The nanobody covered a surface of bacterial ferredoxin made up of a helix near the C-terminus and the loops beside it. The helix offered leucine and alanine side chains interspersed with glutamates, while the loops presented mostly small residues and a tyrosine.

Target sequence: MATHFVTLITPEGETRLECSEDLSILDTASAHGLALPAVCRGGACSACVAKQVAGEAPDQSEQSYLSDEEVEAGYVLLCVAYARGECSFETHKTAEYLEQLAAKEV

Starting nanobody: QVQLVESGGGLVQAGGSLRLSCAASGSTSGIEFMGWYRQAPGKQRDFLAVIYAGDFTIYADSVKGRFTISRDNAKNTAYLQMNSLKVEDTAVYYCAALLVENPSLLYWGQGTQVTVSS

Computed backbone of the complex, before any changes:
Amino acid sequence: MATHFVTLITPEGETRLECSEDLSILDTASAHGLALPAVCRGGACSACVAKQVAGEAPDQSEQSYLSDEEVEAGYVLLCVAYARGECSFETHKTAEYLEQLAAKEV
Amino acid sequence: QVQLVESGGGLVQAGGSLRLSCAASGSTSGIEFMGWYRQAPGKQRDFLAVIYAGDFTIYADSVKGRFTISRDNAKNTAYLQMNSLKVEDTAVYYCAALLVENPSLLYWGQGTQVTVSS
């Protein structure tokens, strides 16, 4: 199984994980004892949102919540994000995401 | 379609407490979260707190430890308990909801005024 190094920048510090391409970044973090925000775990809500800051874009083709513009801005739903190369994310971005969502209000 | 109605706003002295309520009606079965924002005069509308289905909560750093969001699923009602209020908490407080069927679209209440006097 191919693996990639994924760096997670959390409010408590930086953690580097070796992630299989077959396991979501959220599930990999959980398996290493790193609790990340999640509710639906199916790519249909904003609870697990993170923002990519470096590296290869993950496969999040299963996500159904983020707009194309939000994905292009670097938002990622970690519960259905699968590493396809070395990458880095800022986690715990739910409050930031919800703030920007309100700002798009007409 | 969902409708949100806020209540519980008013005038309170600094150091005091208020509890806001937001009742949801209409097509409420698909609500992903309910939350609270506020807007002070001349400022942008700021995120305060959200509660997801399953009672997972997120707070803005500015209100952590002072505000508590909760809900009553049977009544489709969210609450914001605001303690240790400061003059800078003066704003119109808005309830918001997001429906699973309409991701990235917030539904808003009409707002309720909270005024904190010294």

Every structure and outcome described here was computed, and none has been checked by experiment. Residues are numbered sequentially along each chain, without an antibody numbering scheme. All mutations were in the binder, and each mutant was made from, and compared with, the best design so far.

## Mutant 1: positions 101, 102 and 106

Glu101→Ser, Asn102→Arg and Leu106→His, all in CDR3, left the ranking about the same and were not kept. Ser101 and Arg102 only grazed target Ser64. His106 traded the leucine's contact with target Ala102 for packing and a hydrogen bond with target Glu105, while framework Phe47 lost its backbone hydrogen bond to target Glu99.

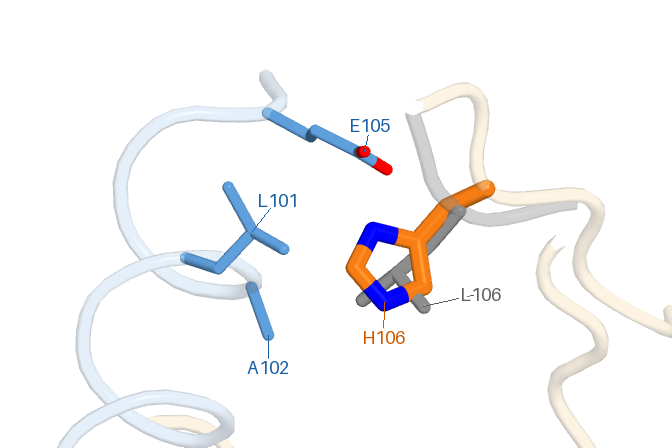
Leu106→His beside target Leu101, Ala102 and Glu105, with the old side chain in gray, the new in orange and target residues in blue. Dashes in these pictures mark polar contacts in a single prediction; only those that persist from model to model count as bonds in the text.

## Mutant 2: positions 102 and 105

Pairing Asn102→Arg with Leu105→Tyr made no appreciable difference, and neither was retained. Both original CDR3 residues lacked a steady partner, and their replacements added only a glancing contact between Tyr105 and target Val106. Binder Leu106 also stopped packing against target Ala102.

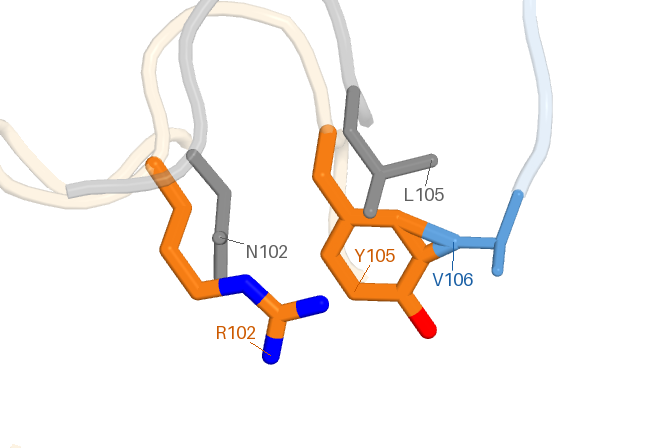
Leu105→Tyr and Asn102→Arg, shown with target Val106.

## Mutant 3: positions 52 and 104

With Tyr52→Val in CDR2 and Ser104→Leu in CDR3, the mutant ranked lower and was set aside. No reliable binding pose emerged. Tyr52 had rested against target Val39, Ala47 and Thr94 and hydrogen-bonded to target Ser46, whereas Ser104 had been peripheral. Valine's shorter reach and lack of a hydroxyl offered a plausible explanation, although the mutations were not separated.

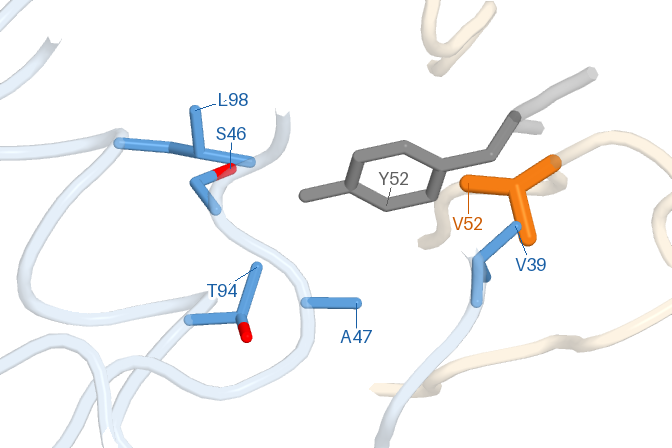
Tyr52→Val among target Val39, Ser46, Ala47, Thr94 and Leu98.

## Mutant 4: position 102

Asn102→Arg alone ranked level with the starting design, which remained the best so far. Neither side chain made a lasting contact with the target, so the added length and positive charge apparently went unused.

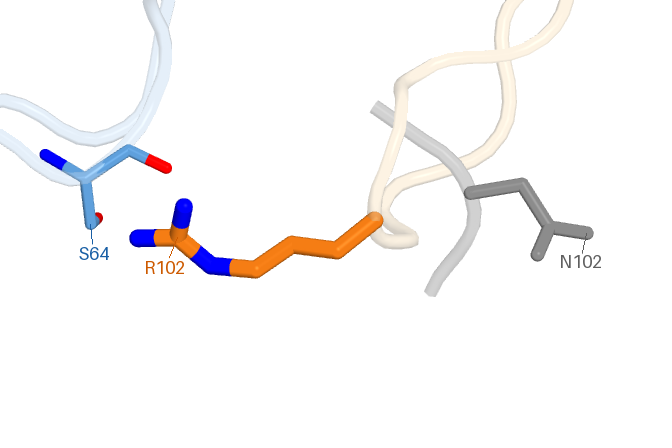
Asn102→Arg near target Ser64, with the old binder laid onto the new pose.

## Mutant 5: positions 53 and 106

The prediction hardly moved for Ala53→Pro in CDR2 with Leu106→His, and the pair was dropped. Pro53 lost the alanine's faint contact with target Val39. His106 again gave up target Ala102, this time forming both side-chain and backbone hydrogen bonds to target Glu105. New hydrogen bonds thus did not guarantee a higher ranking.

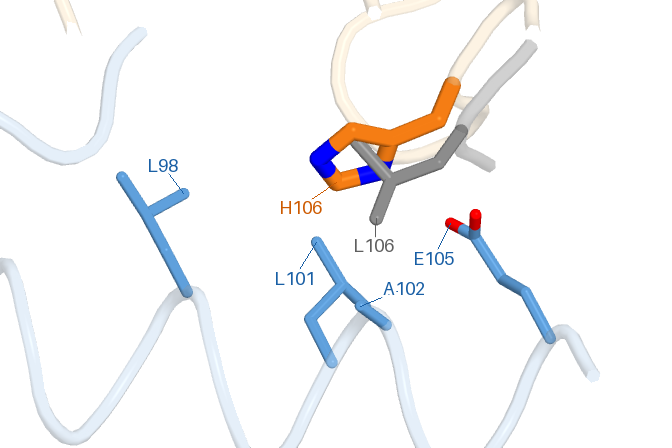
Leu106→His beside target Leu98, Leu101, Ala102 and Glu105.

## Mutant 6: positions 52 and 58

The CDR2 mutant carrying Tyr52→Ser and Ile58→Thr came out far behind in the prediction and was discarded. It could not be placed on the target with confidence. Both original side chains had packed against target Thr94, and their smaller, more polar replacements probably removed too much nonpolar surface. Serine kept a hydroxyl, but without the tyrosine's reach.

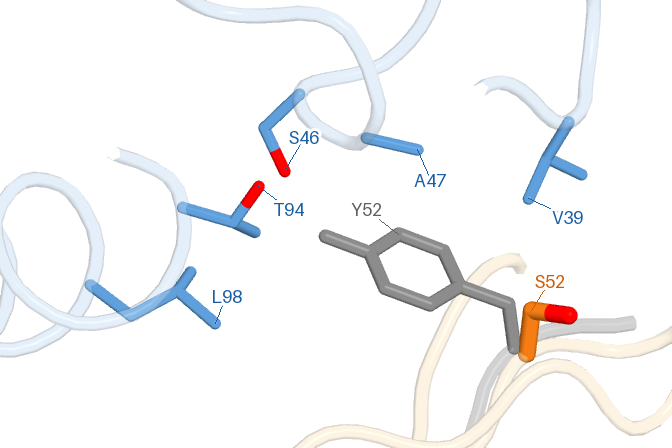
Tyr52→Ser among target Val39, Ser46, Ala47, Thr94 and Leu98, with the mutant laid onto the earlier design's pose.

## Mutant 7: positions 56 and 102

Phe56→Leu in CDR2, together with Asn102→Arg, was predicted to bind more tightly and became the best design so far. The phenylalanine had touched target Pro37 and Val39, while the leucine kept only Val39; Arg102 still had no steady partner. Since the arginine alone had been neutral, leucine was the likelier cause, though the contacts did not explain the gain.

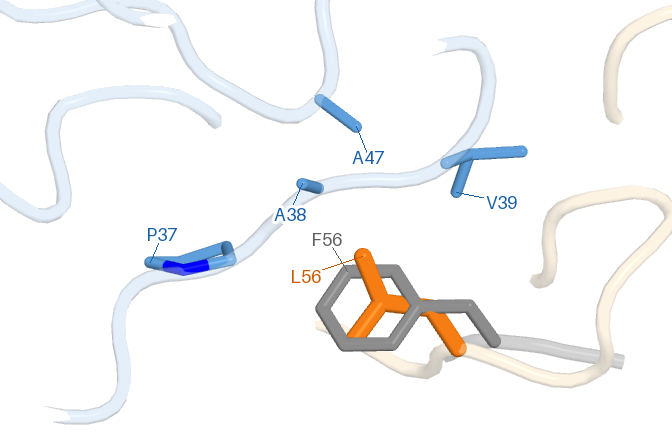
Phe56→Leu beside target Pro37, Ala38, Val39 and Ala47.

## Mutant 8: positions 105 and 106

Adding Leu105→Tyr and Leu106→His raised the ranking, and both were carried forward. Tyr105, like its predecessor, merely brushed target Glu105. His106 preserved the packing on target Leu101, Ala102 and Glu105 and the backbone hydrogen bond to Glu105, and added a second bond to that glutamate. Unlike in mutants 1 and 5, the polar contact came without sacrificing Ala102, which may have mattered.

Elsewhere, binder Arg102 engaged target Ser64, and Ser104 replaced Pro103 against target Tyr65, while framework Tyr37 lost its hold on target Leu98. Neither mutation could be credited alone.

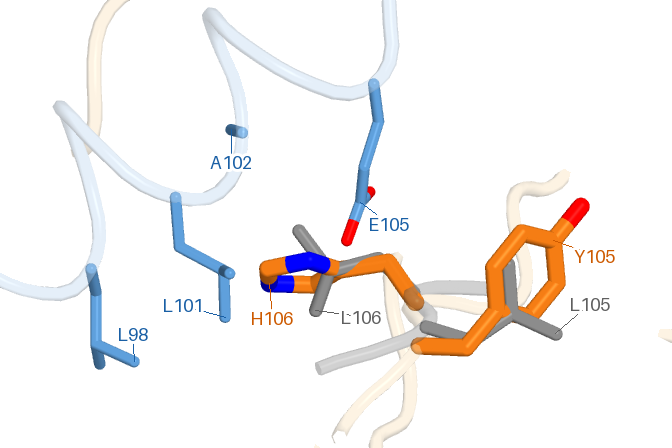
Leu106→His and Leu105→Tyr with target Leu98, Leu101, Ala102 and Glu105.

## Mutant 9: positions 33 and 105

Phe33→Arg in CDR1 with Tyr105→Ala came out behind and was not adopted. Arg33 exchanged packing on target Leu98 for hydrogen bonds to target Ser46 and Tyr65, and Ala105 made no steady contact. The pose shifted, and binder Glu32 lost its contacts with target Cys45, Ser46 and Tyr65. The long, charged arginine may have displaced its neighbour, though the alanine could also have contributed.

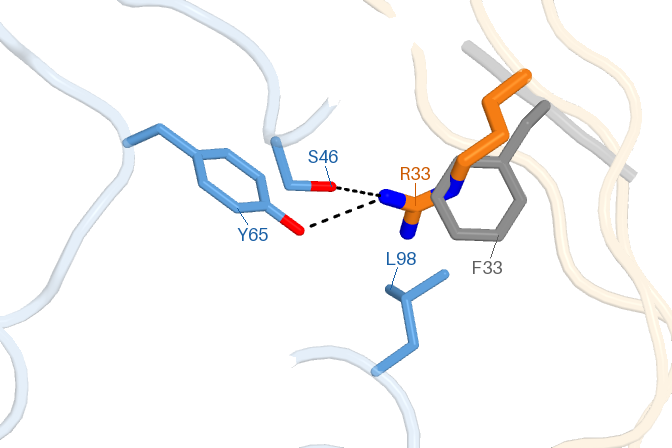
Phe33→Arg beside target Ser46, Tyr65 and Leu98.

## Mutant 10: position 56

Leu56→Ile was predicted to bind more weakly, so leucine stayed. Both isomers packed against target Val39, and the only contact lost was a distant one, between binder His106 and target Ala102. Isoleucine branches closer to the backbone and may have suited this loop less well, but the contacts gave no direct explanation.

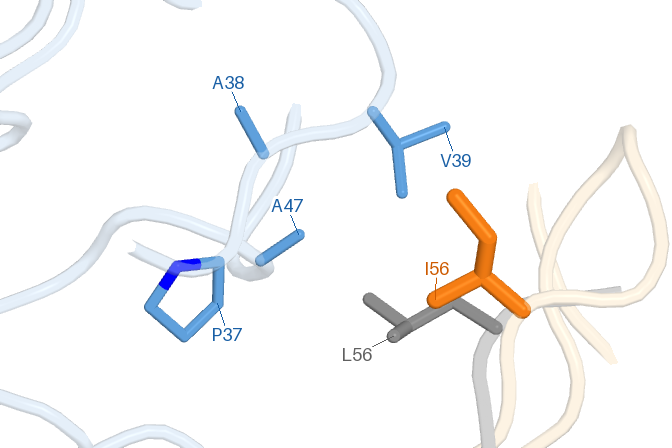
Leu56→Ile beside target Pro37, Ala38, Val39 and Ala47.

## Mutant 11: position 104

Ser104→Pro ranked higher and joined the best design so far. Both residues packed against target Tyr65, and binder Arg102 ceased packing on target Ser64, so the gain did not come from additional contacts. Proline may have stiffened CDR3 in a useful shape, and its nonpolar ring is well suited to lying against an aromatic side chain.

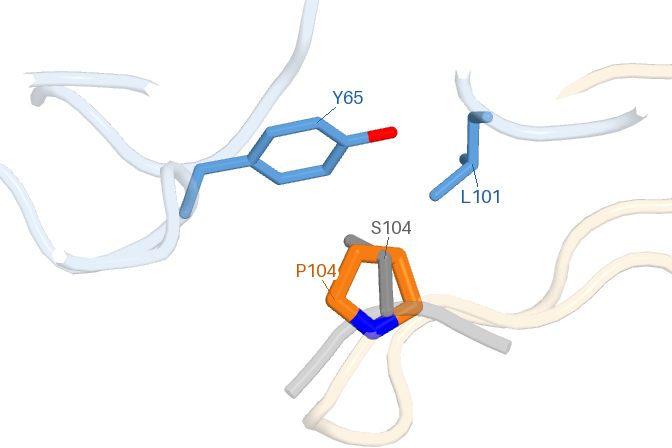
Ser104→Pro beside target Tyr65 and Leu101.

## Mutant 12: position 53

On its own, Ala53→Pro had a negligible effect on the ranking and was not kept. The alanine had no steady partner and the proline only skimmed target Val39, suggesting that CDR2 tolerated the ring but gained little from it.

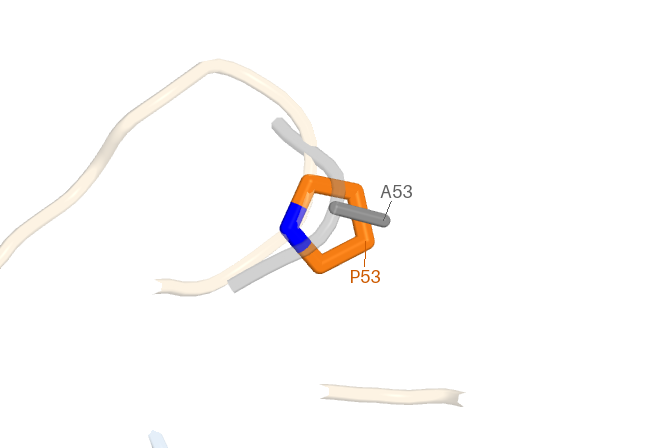
Ala53→Pro, with no target residue close enough to be drawn.

## Mutant 13: position 98

Leu98→Ile in CDR3 came out even with the best design so far, which was left unchanged. Packing against target Tyr65 gave way to light contacts with target Tyr65, Leu98 and Leu101. Binder Glu32 and Pro104 each gained an interaction, but framework Trp108 lost contacts with target Glu105 and Val106, and these changes may have cancelled out.

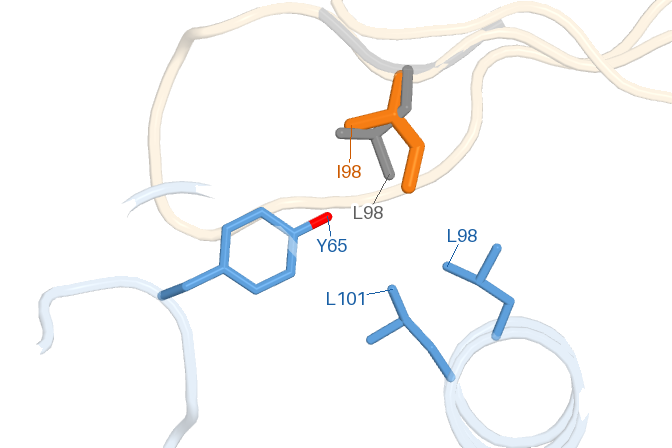
Binder Leu98→Ile among target Tyr65, Leu98 and Leu101.

## Mutant 14: position 106

His106→Lys was predicted to bind much more weakly, and histidine was retained. Lysine made only marginal contact with target Leu101, Ala102 and Glu105, and both hydrogen bonds to the glutamate disappeared. Framework Arg45 and Trp108 also came away from target Val106. Despite a charge complementary to the glutamate, the flexible lysine apparently could not supply the compact packing of histidine or leucine.

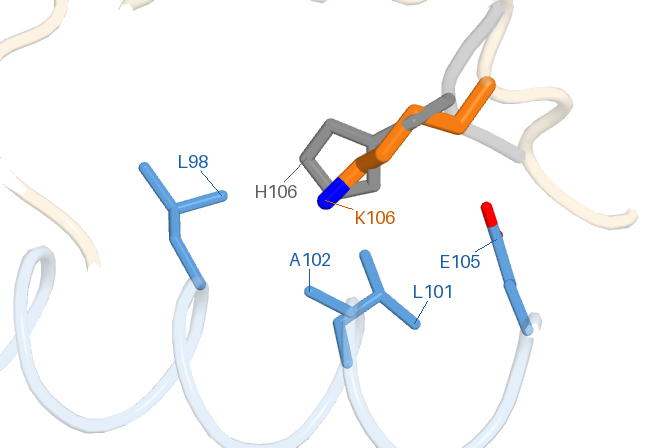
His106→Lys beside target Leu98, Leu101, Ala102 and Glu105.

## Mutant 15: positions 33, 53 and 98

Combining Phe33→Ser, Ala53→Pro and Leu98→Ile put the mutant ahead in the prediction, and all three were kept. Ser33 gave up the phenylalanine's contact with target Leu98, and Ile98 again touched its surroundings lightly. However, Pro53 now packed against target Val39, and binder Tyr52 regained target Thr94. Removing the bulky ring may have let CDR2 settle closer. The proline and isoleucine had each been neutral alone, but serine was never isolated, so the gain belonged to the combination.

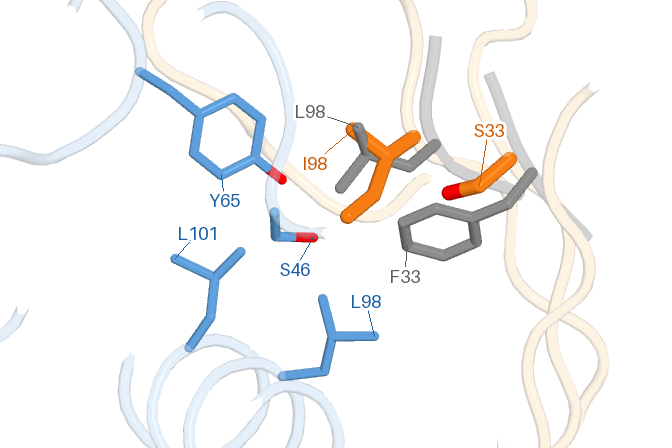
Binder Leu98→Ile and Phe33→Ser with target Ser46, Tyr65, Leu98 and Leu101.

## Mutant 16: positions 52, 56 and 102

Tyr52→Trp, Leu56→Tyr and Arg102→Val together left the ranking essentially unchanged and were not taken up. Trp52 kept target Val39 and Ala47 but lost Thr94 and the hydrogen bond to Ser46. Tyr56 reached target Pro37 as well as Val39, while Val102 forfeited the arginine's contacts with target Ala44 and Tyr65. In contrast to mutants 3 and 6, a large ring remained at position 52, which may explain why the pose survived.

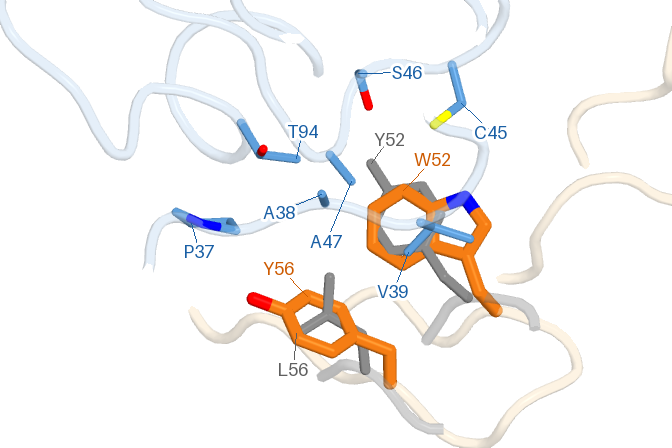
Tyr52→Trp and Leu56→Tyr among target Pro37, Ala38, Val39, Cys45, Ser46, Ala47 and Thr94.

## What the predictions favored

Mutant 15 was the best design overall, ranking far above the start with a confidently predicted interface. It carried Phe33→Ser, Ala53→Pro, Phe56→Leu, Leu98→Ile, Asn102→Arg, Ser104→Pro, Leu105→Tyr and Leu106→His.

Final nanobody: QVQLVESGGGLVQAGGSLRLSCAASGSTSGIESMGWYRQAPGKQRDFLAVIYPGDLTIYADSVKGRFTISRDNAKNTAYLQMNSLKVEDTAVYYCAAILVERPPYHYWGQGTQVTVSS

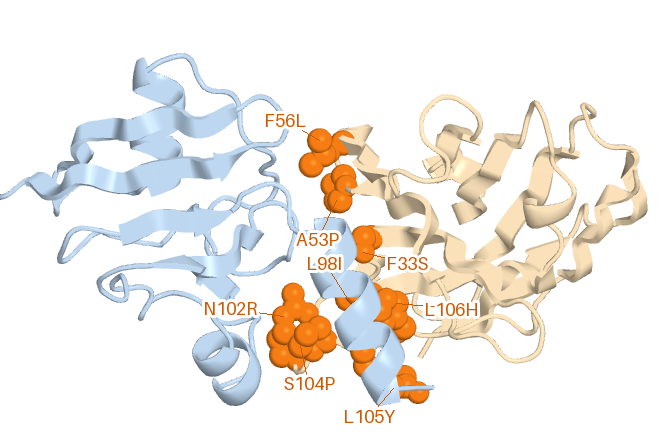
The final complex, with the target in pale blue, the binder in pale orange and side chains that differ from the start as orange spheres.

Around target Val39 and Ala47, the predictions favored a large aromatic residue at binder position 52, supported by leucine at 56. Along the target helix, they favored histidine at binder position 106, packing on target Leu101 and Ala102 while hydrogen-bonding to Glu105. Binder Phe47, Val50, Ile58 and Trp108 also covered this helix, though none was varied alone. Against target Tyr65, proline was preferred to serine at binder position 104.

The choices to avoid were lysine at binder position 106, isoleucine at 56 and, less certainly because they came with other mutations, small residues at 52, threonine at 58 and arginine at 33. Overall, the modelled surface appeared to reward well-fitted packing more consistently than added charge or hydrogen bonds alone.